The target is UPF0102 protein A2731_02300 from Candidatus Buchananbacteria.

Target sequence: MSNNKKIGKSGERIAKWYFKNRGYQILETNYHTRQGEIDIICKKDMELVFVEVKTRTSTSFGYPEQAINEQKQKHLAEAIEKFVSEYQGQIELIRIDAICIQLNSHGKASIKHFENIIQDTNHNDFEN

Starting nanobody, numbered sequentially along the chain: EVQLVESGGGLVQAGGSLRLSCVASGITLSSDYNAWYRQPPGNERDWVATIYRDQPFYADSVKGRFTVSRDNAKNTLYLQMNSLEPEDTATYYCWDLASLIWGQGTLVTVSS

Backbone model:
């Protein structure tokens, strides 16, 4: 197993812990479709959350920005719609979040949770 | 080209009504999930209403005053807003699950 894959797997476990600790129920991990995958699918009450997990070492710059390119957005939409079409519960609100986990050499994790990360750059939310 | 276009906003006195429309082109609106959000001036975007498999859900602040609906034949999502209050002033956006896109928004201003 490559060092990057071990780091990624640790980040996914930390992300699951993060959401469980905040009262979310984990519904799926590593949900795959032909077009894309979703790292974590969880819910709290009638809020369904699709989570992208980013894991970096202390040598990495920054956290991922909230922008998602057009092609990745299309693939994500297709995976989410497939899950929702089969979902048996009630859904009041859907969110797409990112959780960024930075691991240092001593095994400590810095966690940043970005809620509601999908923005359509063709629709400027804040003006102009 | 995939677009969502909101319309029907404008200036209205408190207690008044407006009907917002969101017309999709280049894509069929999801039959499972569509939503309305609003962004008050200088604030974050807030959830307003959802239609999920023809079941409506509403934020507490608009419950009883707003009605969400979808007309599949017209590929259009609606928001009927009654008993408008100044705090309803915002840019209203529709959101569609099939494409994960937002519309451009339509401004609603409610004067006292």

All structures and outcomes described here come from computational prediction of the binding interface, and none has been measured.

## Candidate 1: position 100

The starting nanobody is the first template, and the mutation is leucine 100 to tryptophan, in CDR3. The leucine packs against target Gln73, Leu76, Ala77, Ile96 and Ile118, and its backbone hydrogen-bonds to Gln73. The candidate ranks lower and is set aside. No reliable binding mode emerges, but the rigid indole is probably too bulky for this largely hydrophobic site.

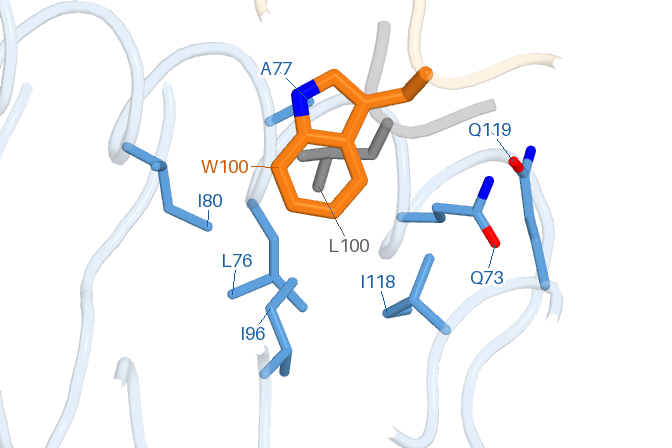
Leucine 100 to tryptophan near target Gln73, Leu76, Ala77 and Ile118, with the old side chain gray, the new one orange and target residues blue. Only one of the repeated predictions is pictured each time, with dashes for its possible hydrogen bonds; the discussion ignores those that don't recur across predictions.

## Candidate 2: position 33

In CDR1, tyrosine 33 goes to isoleucine. The tyrosine lies along target Ile91, Glu92, Leu93 and Ile94, hydrogen-bonding to the backbone of Glu92 and Ile94. Predicted affinity decreases sharply, and the template stands. The complex is too uncertain to interpret, though this template may depend on contacts that isoleucine cannot reproduce.

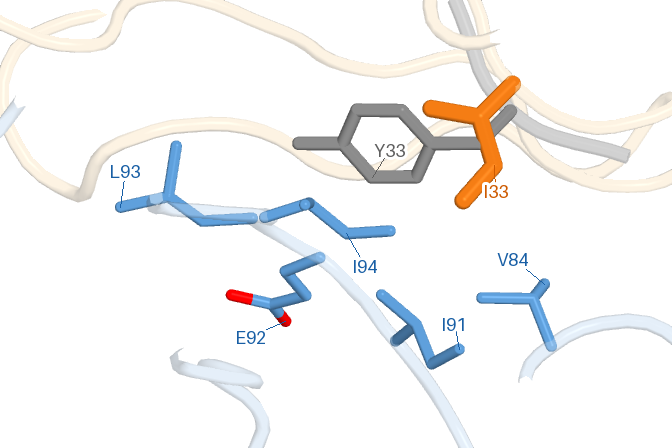
Tyrosine 33 to isoleucine beside target residues Ile91 through Ile94.

## Candidate 3: position 53

This candidate changes arginine 53 to glycine in CDR2. The arginine hydrogen-bonds to the backbone of target Val84, Ser85 and Tyr87, where a helix ends. The mutation is computed to be unfavorable and is dropped. Although the new placement is uncertain, a positive hydrogen-bond donor suits the free carbonyls at a helix's C-terminus, and glycine presumably forfeits that cap.

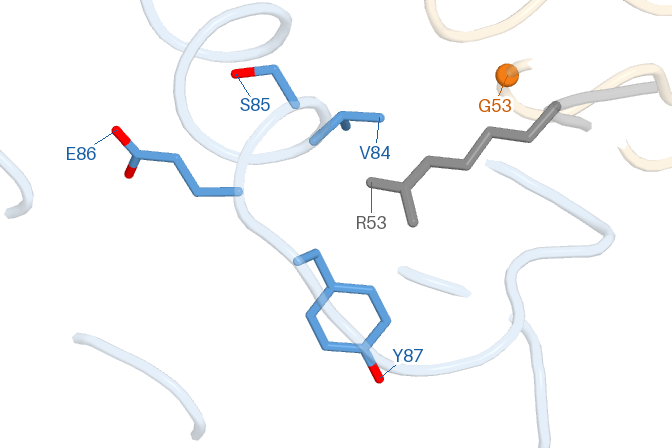
Arginine 53 to glycine near target Val84, Ser85 and Tyr87.

## Candidate 4: position 97

The mutation is leucine 97 to alanine, at a CDR3 position touching target Ile80, Glu81, Val84 and Ile94. It underperforms badly in silico and is not kept. The prediction settles on no clear arrangement; a lone methyl group probably leaves this hydrophobic patch between helix and strand unfilled.

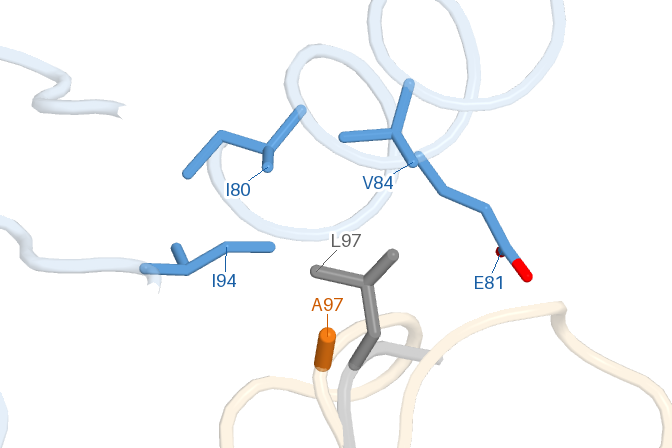
Leucine 97 to alanine, overlaid on the template's pose, with target Ile80, Glu81, Val84 and Ile94.

## Candidate 5: position 101

Here isoleucine 101 goes to threonine, at a CDR3 position that only grazes target Gln73. Predicted affinity increases, and this candidate becomes the template. Threonine makes the same glancing contact, so the contacts do not explain the gain.

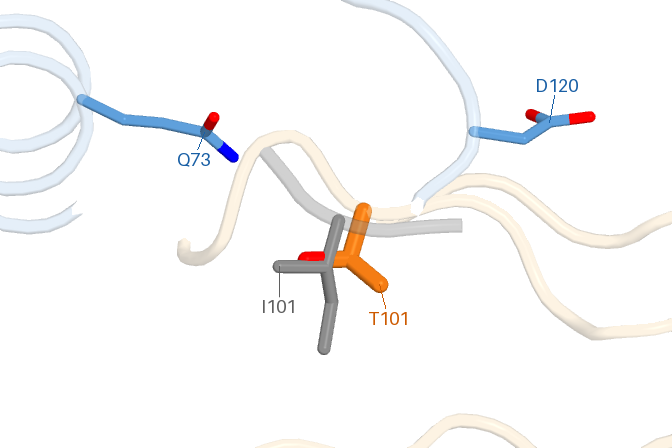
Isoleucine 101 to threonine with target Gln73 and Asp120.

## Candidate 6: position 30

Back in CDR1, the change is serine 30 to methionine. The serine hydrogen-bonds to target Glu81. The candidate ranks far lower and is discarded. It cannot be docked with confidence, but methionine has no hydroxyl to offer the carboxylate, which may account for part of the loss.

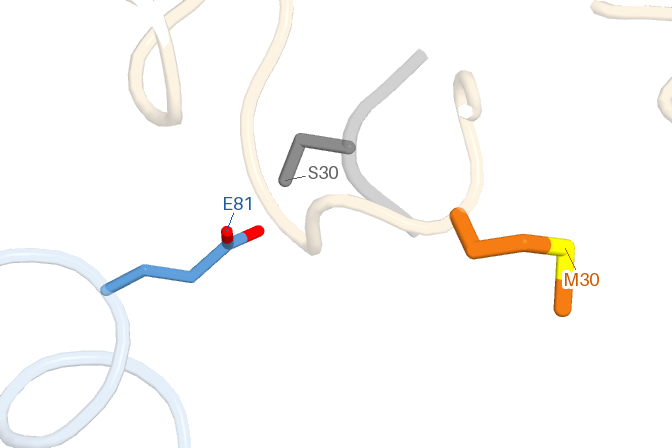
Serine 30 to methionine, overlaid on the template's pose, with target Glu81.

## Candidate 7: position 97

The next mutation is leucine 97 to glutamine. In the current template, the leucine rests against target Glu81, Val84 and Ile94. The change is computed to be strongly unfavorable, so leucine stays. There is no dependable model to inspect, but glutamine restores the bulk that alanine lacks and still fares poorly, suggesting that the patch needs nonpolar character as well as volume.

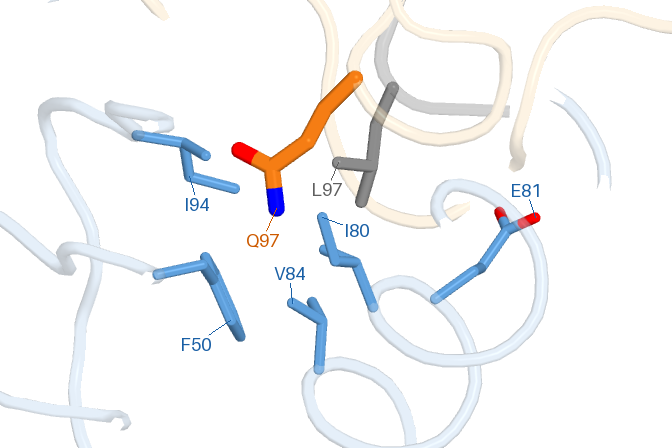
Leucine 97 to glutamine, overlaid on the template's pose, with target Ile80, Glu81, Val84 and Ile94.

## Candidate 8: position 57

In CDR2, phenylalanine 57 goes to histidine. The phenyl ring contacts target Met46, Gln90 and Glu92. The candidate outperforms the template in silico and replaces it. Histidine gives up Met46, still packs against Glu92 and adds a hydrogen bond to Gln90. A polar ring probably suits these two polar neighbors better.

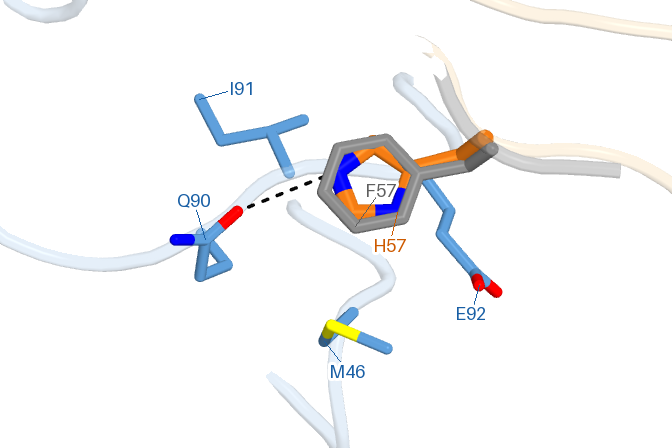
Phenylalanine 57 to histidine among target Met46, Gln90 and Glu92.

## Candidate 9: position 33

This time the change is tyrosine 33 to histidine. The tyrosine still spans target Ile91 through Ile94, with its two bonds to the target backbone. Predicted affinity decreases steeply, and tyrosine is retained.

Histidine keeps the bond to Glu92 but packs only against Ile94. Binder Trp95 gains a contact with target Ile118, while binder Asp32, Tyr52 and Gln55 lose contacts with target Ser85, Tyr87 and Gln90, respectively. The substitution seems to unsettle the neighboring loops.

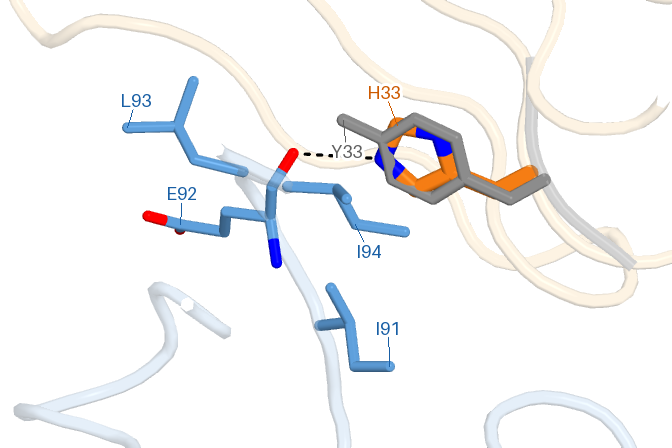
Tyrosine 33 to histidine beside target Glu92, Leu93 and Ile94.

## Candidate 10: position 30

The mutation is serine 30 to aspartate, replacing a hydroxyl that bonds to target Glu81. This candidate ranks lower and goes no further. Aspartate finds no stable partner, and binder Asp32, Gln55 and Trp95 each lose a contact. Like methionine, it cannot donate the hydrogen bond, and Glu81 probably repels its charge.

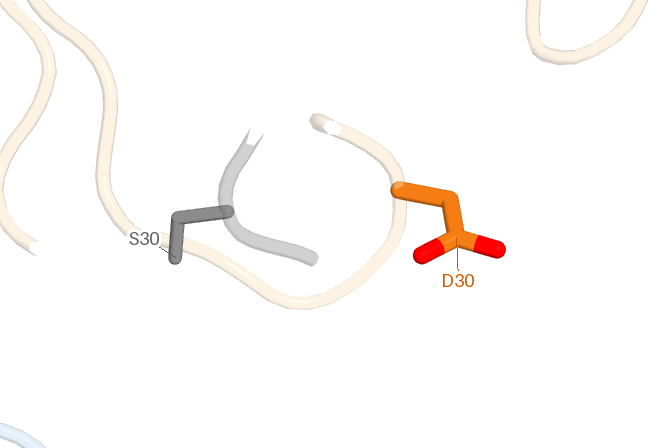
Serine 30 to aspartate, with the old binder overlaid on the new pose and no target residue near enough to draw.

## Candidate 11: position 100

Here leucine 100 goes to alanine. The leucine contacts target Gln73, Leu76, Ala77, Ile80 and Ile118, with a backbone bond to Gln73. The candidate underperforms by a wide margin in silico and is rejected. Its binding mode is unresolved, but together with the tryptophan result, this suggests a site that wants a medium-sized hydrophobic side chain.

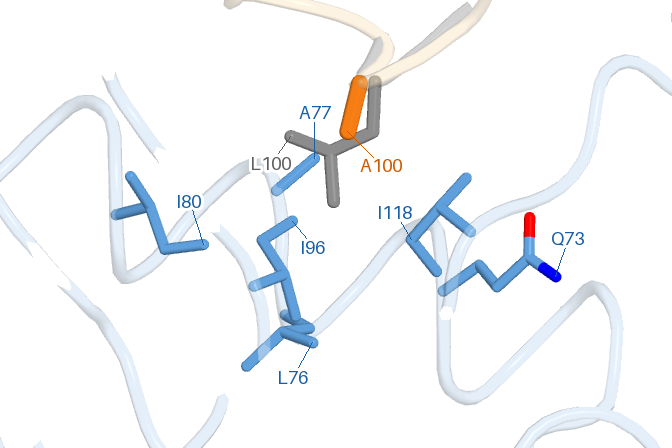
Leucine 100 to alanine near target Leu76, Ala77, Ile80 and Ile118.

## Candidate 12: positions 31 and 33

Two mutations come together: serine 31 to arginine and tyrosine 33 to histidine. The serine only brushes target Glu81, while the tyrosine covers target Ile91 through Ile94. The pair is computed to be unfavorable, and neither is adopted.

Arginine makes no lasting contact. Histidine again holds only the Glu92 backbone and Ile94, and the same three neighboring contacts disappear. The penalty is milder than for histidine alone, so arginine may offset some of it, though no contact shows how.

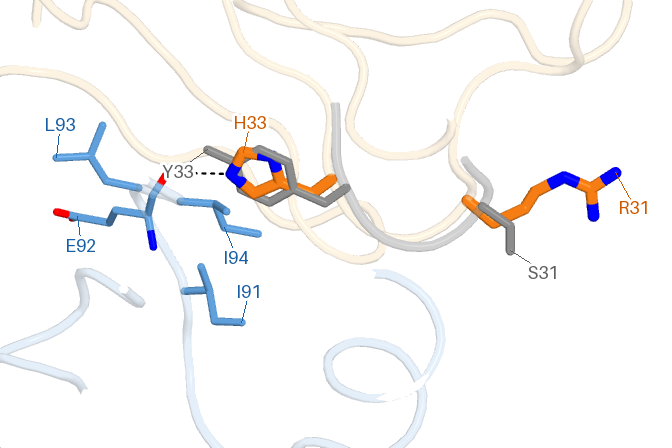
Serine 31 to arginine and tyrosine 33 to histidine, with target Ile91 through Ile94.

## Candidate 13: position 52

In CDR2, tyrosine 52 goes to methionine. The tyrosine packs against target Gln90 and Ile91 and hydrogen-bonds to the backbone of target Tyr87 and Gly89. Predicted affinity is essentially unchanged, and the template stays.

Methionine keeps the packing without either bond. Binder Trp47 gains a bond to the target Glu92 backbone and binder His57 now packs against Gln90, while binder Trp102 leaves target Asp120. The hydroxyl appears dispensable, though these shifts may compensate for it.

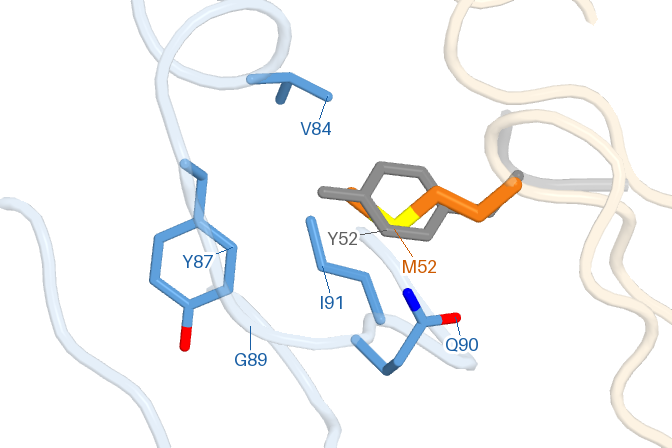
Tyrosine 52 to methionine near target Tyr87, Gly89, Gln90 and Ile91.

## Candidate 14: positions 32 and 52

This candidate combines aspartate 32 to asparagine with tyrosine 52 to phenylalanine. The aspartate touches target Val84 and Ser85, close to the like charge of Glu81; the tyrosine has the contacts just described. The candidate ranks higher, and both mutations enter the template.

Asparagine keeps the packing and now touches and hydrogen-bonds to Glu81. Phenylalanine loses the two bonds to the target backbone but adds Val84 to its contacts with Gln90 and Ile91. Binder Gln55 and Trp102 each lose a contact. Relieved repulsion and broader hydrophobic packing are both plausible causes, and neither mutation is tested alone.

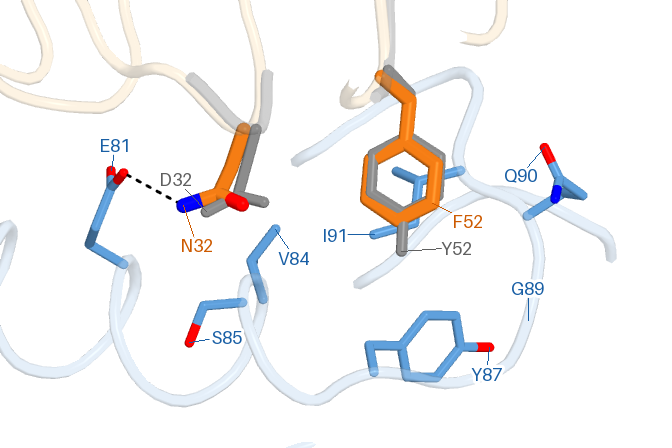
Aspartate 32 to asparagine and tyrosine 52 to phenylalanine, with target Glu81, Val84, Gln90 and Ile91.

## Candidate 15: position 101

The mutation threonine 101 to isoleucine restores the starting residue where the binder just skims target Gln73. The candidate ranks about level, so threonine stays. Isoleucine's contact is equally marginal, and threonine's earlier advantage may depend on the surrounding sequence.

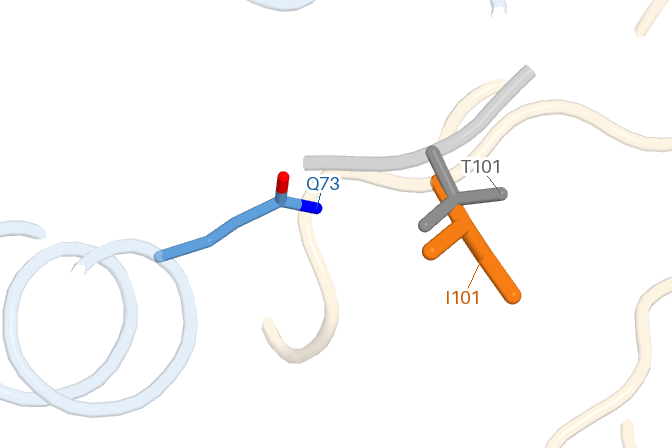
Threonine 101 to isoleucine near target Gln73.

## Candidate 16: position 52

Next is phenylalanine 52 to isoleucine, replacing the ring that lies against target Val84, Gln90 and Ile91. Predicted affinity decreases greatly, and phenylalanine is kept.

Isoleucine touches only Ile91 and Glu92. Binder Tyr33 loses target Ile91, and binder Arg53 and His57 lose their bonds to target Ser85 and Gln90. Since methionine is tolerated in an earlier template, the likely problem is isoleucine's short, beta-branched shape rather than its lack of a ring.

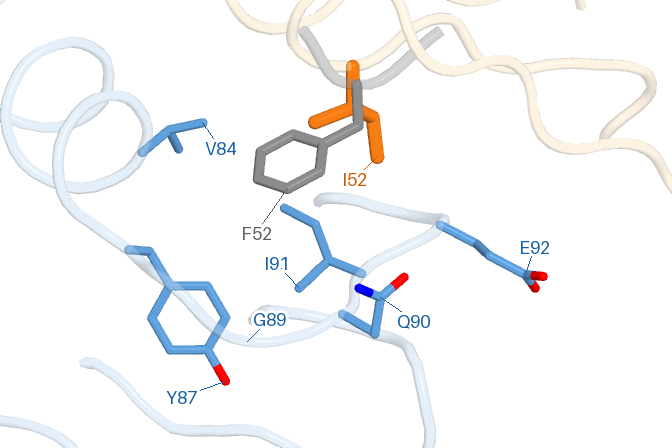
Phenylalanine 52 to isoleucine among target Val84, Gln90, Ile91 and Glu92.

## Candidate 17: position 33

The change is tyrosine 33 to valine. The tyrosine covers target Ile91 through Ile94, now bonding only to the Glu92 backbone. The mutation is computed to be neutral and is not carried forward. Valine touches just Ile94, so the contacts do not explain why it is tolerated when isoleucine and histidine are not. Those candidates use earlier templates, and this one may depend less on the tyrosine.

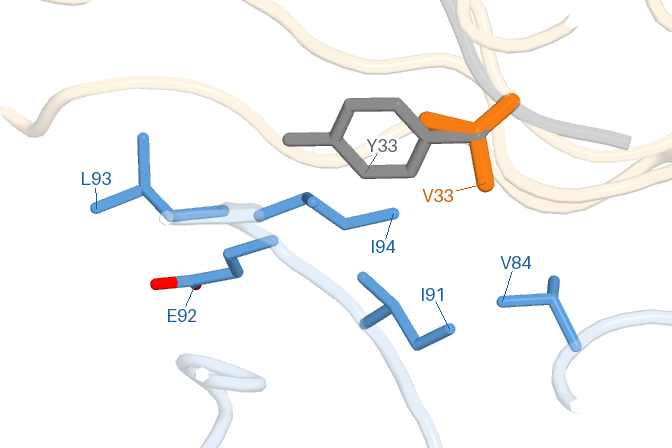
Tyrosine 33 to valine near target Val84 and Ile91 through Ile94.

## Candidate 18: position 57

Here histidine 57 goes to glycine. The histidine packs against target Gln90 and Glu92 and hydrogen-bonds to Gln90. The two designs perform alike in silico, and the template is unchanged. Glycine makes no persistent contact, so histidine's earlier gain may owe more to removing phenylalanine than to the new bond.

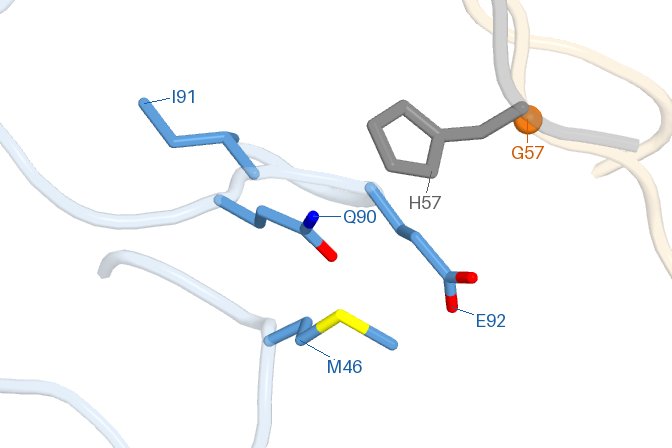
Histidine 57 to glycine beside target Gln90 and Glu92.

## Candidate 19: position 100

The mutation is leucine 100 to methionine, where the leucine contacts target Gln73, Leu76, Ala77 and Ile118. Predicted affinity holds steady, and leucine remains.

Methionine keeps those contacts, reaches target Ile96 and bonds to Gln73 through its backbone. Binder Trp102 gains a bond to the target Gln119 backbone, but binder Leu97 loses target Val84 and Ile94, and binder Ser99 loses its bond to Gln73. A flexible side chain of similar size seems to fit, with gains and losses canceling.

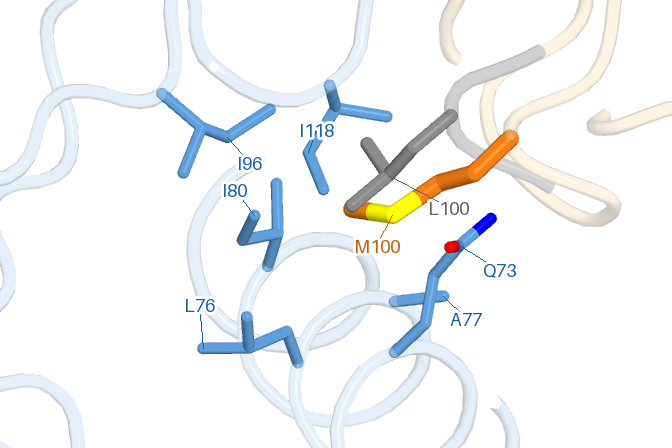
Leucine 100 to methionine near target Gln73, Leu76, Ala77, Ile96 and Ile118.

## The resulting design

The best design is candidate 14, carrying Asn32, Phe52, His57 and Thr101. It ranks far higher than the starting nanobody, and its interface is predicted with moderate confidence.

Final sequence: EVQLVESGGGLVQAGGSLRLSCVASGITLSSNYNAWYRQPPGNERDWVATIFRDQPHYADSVKGRFTVSRDNAKNTLYLQMNSLEPEDTATYYCWDLASLTWGQGTLVTVSS

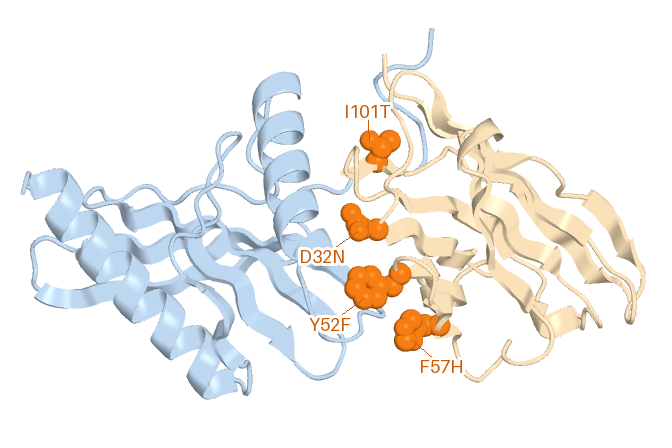
The whole final complex, with the target pale blue, the binder pale orange and side chains that differ from the start as orange spheres.

## What this target wants

The predictions favor medium-sized hydrophobic side chains in CDR3: leucine at binder position 97, against target Ile80, Val84 and Ile94, and leucine or methionine at 100, against target Leu76, Ala77 and Ile118. They disfavor alanine at either, glutamine at 97 and tryptophan at 100.

Near target Glu81, they favor neutral hydrogen-bond donors: serine at binder position 30, where methionine and aspartate rank lower, and probably asparagine at 32. Binder Arg53 is worth keeping for the backbone at the helix end. Position 52 appears to need enough reach to pack against target Gln90 and Ile91, which phenylalanine, tyrosine and methionine supply and isoleucine does not.

Along target Ile91 through Ile94, tyrosine is the safest choice at binder position 33; valine is tolerated in the final template, while isoleucine and histidine are costly in earlier ones. Positions 57 and 101 look more permissive, with the predictions favoring histidine over phenylalanine at 57 and, less consistently, threonine at 101.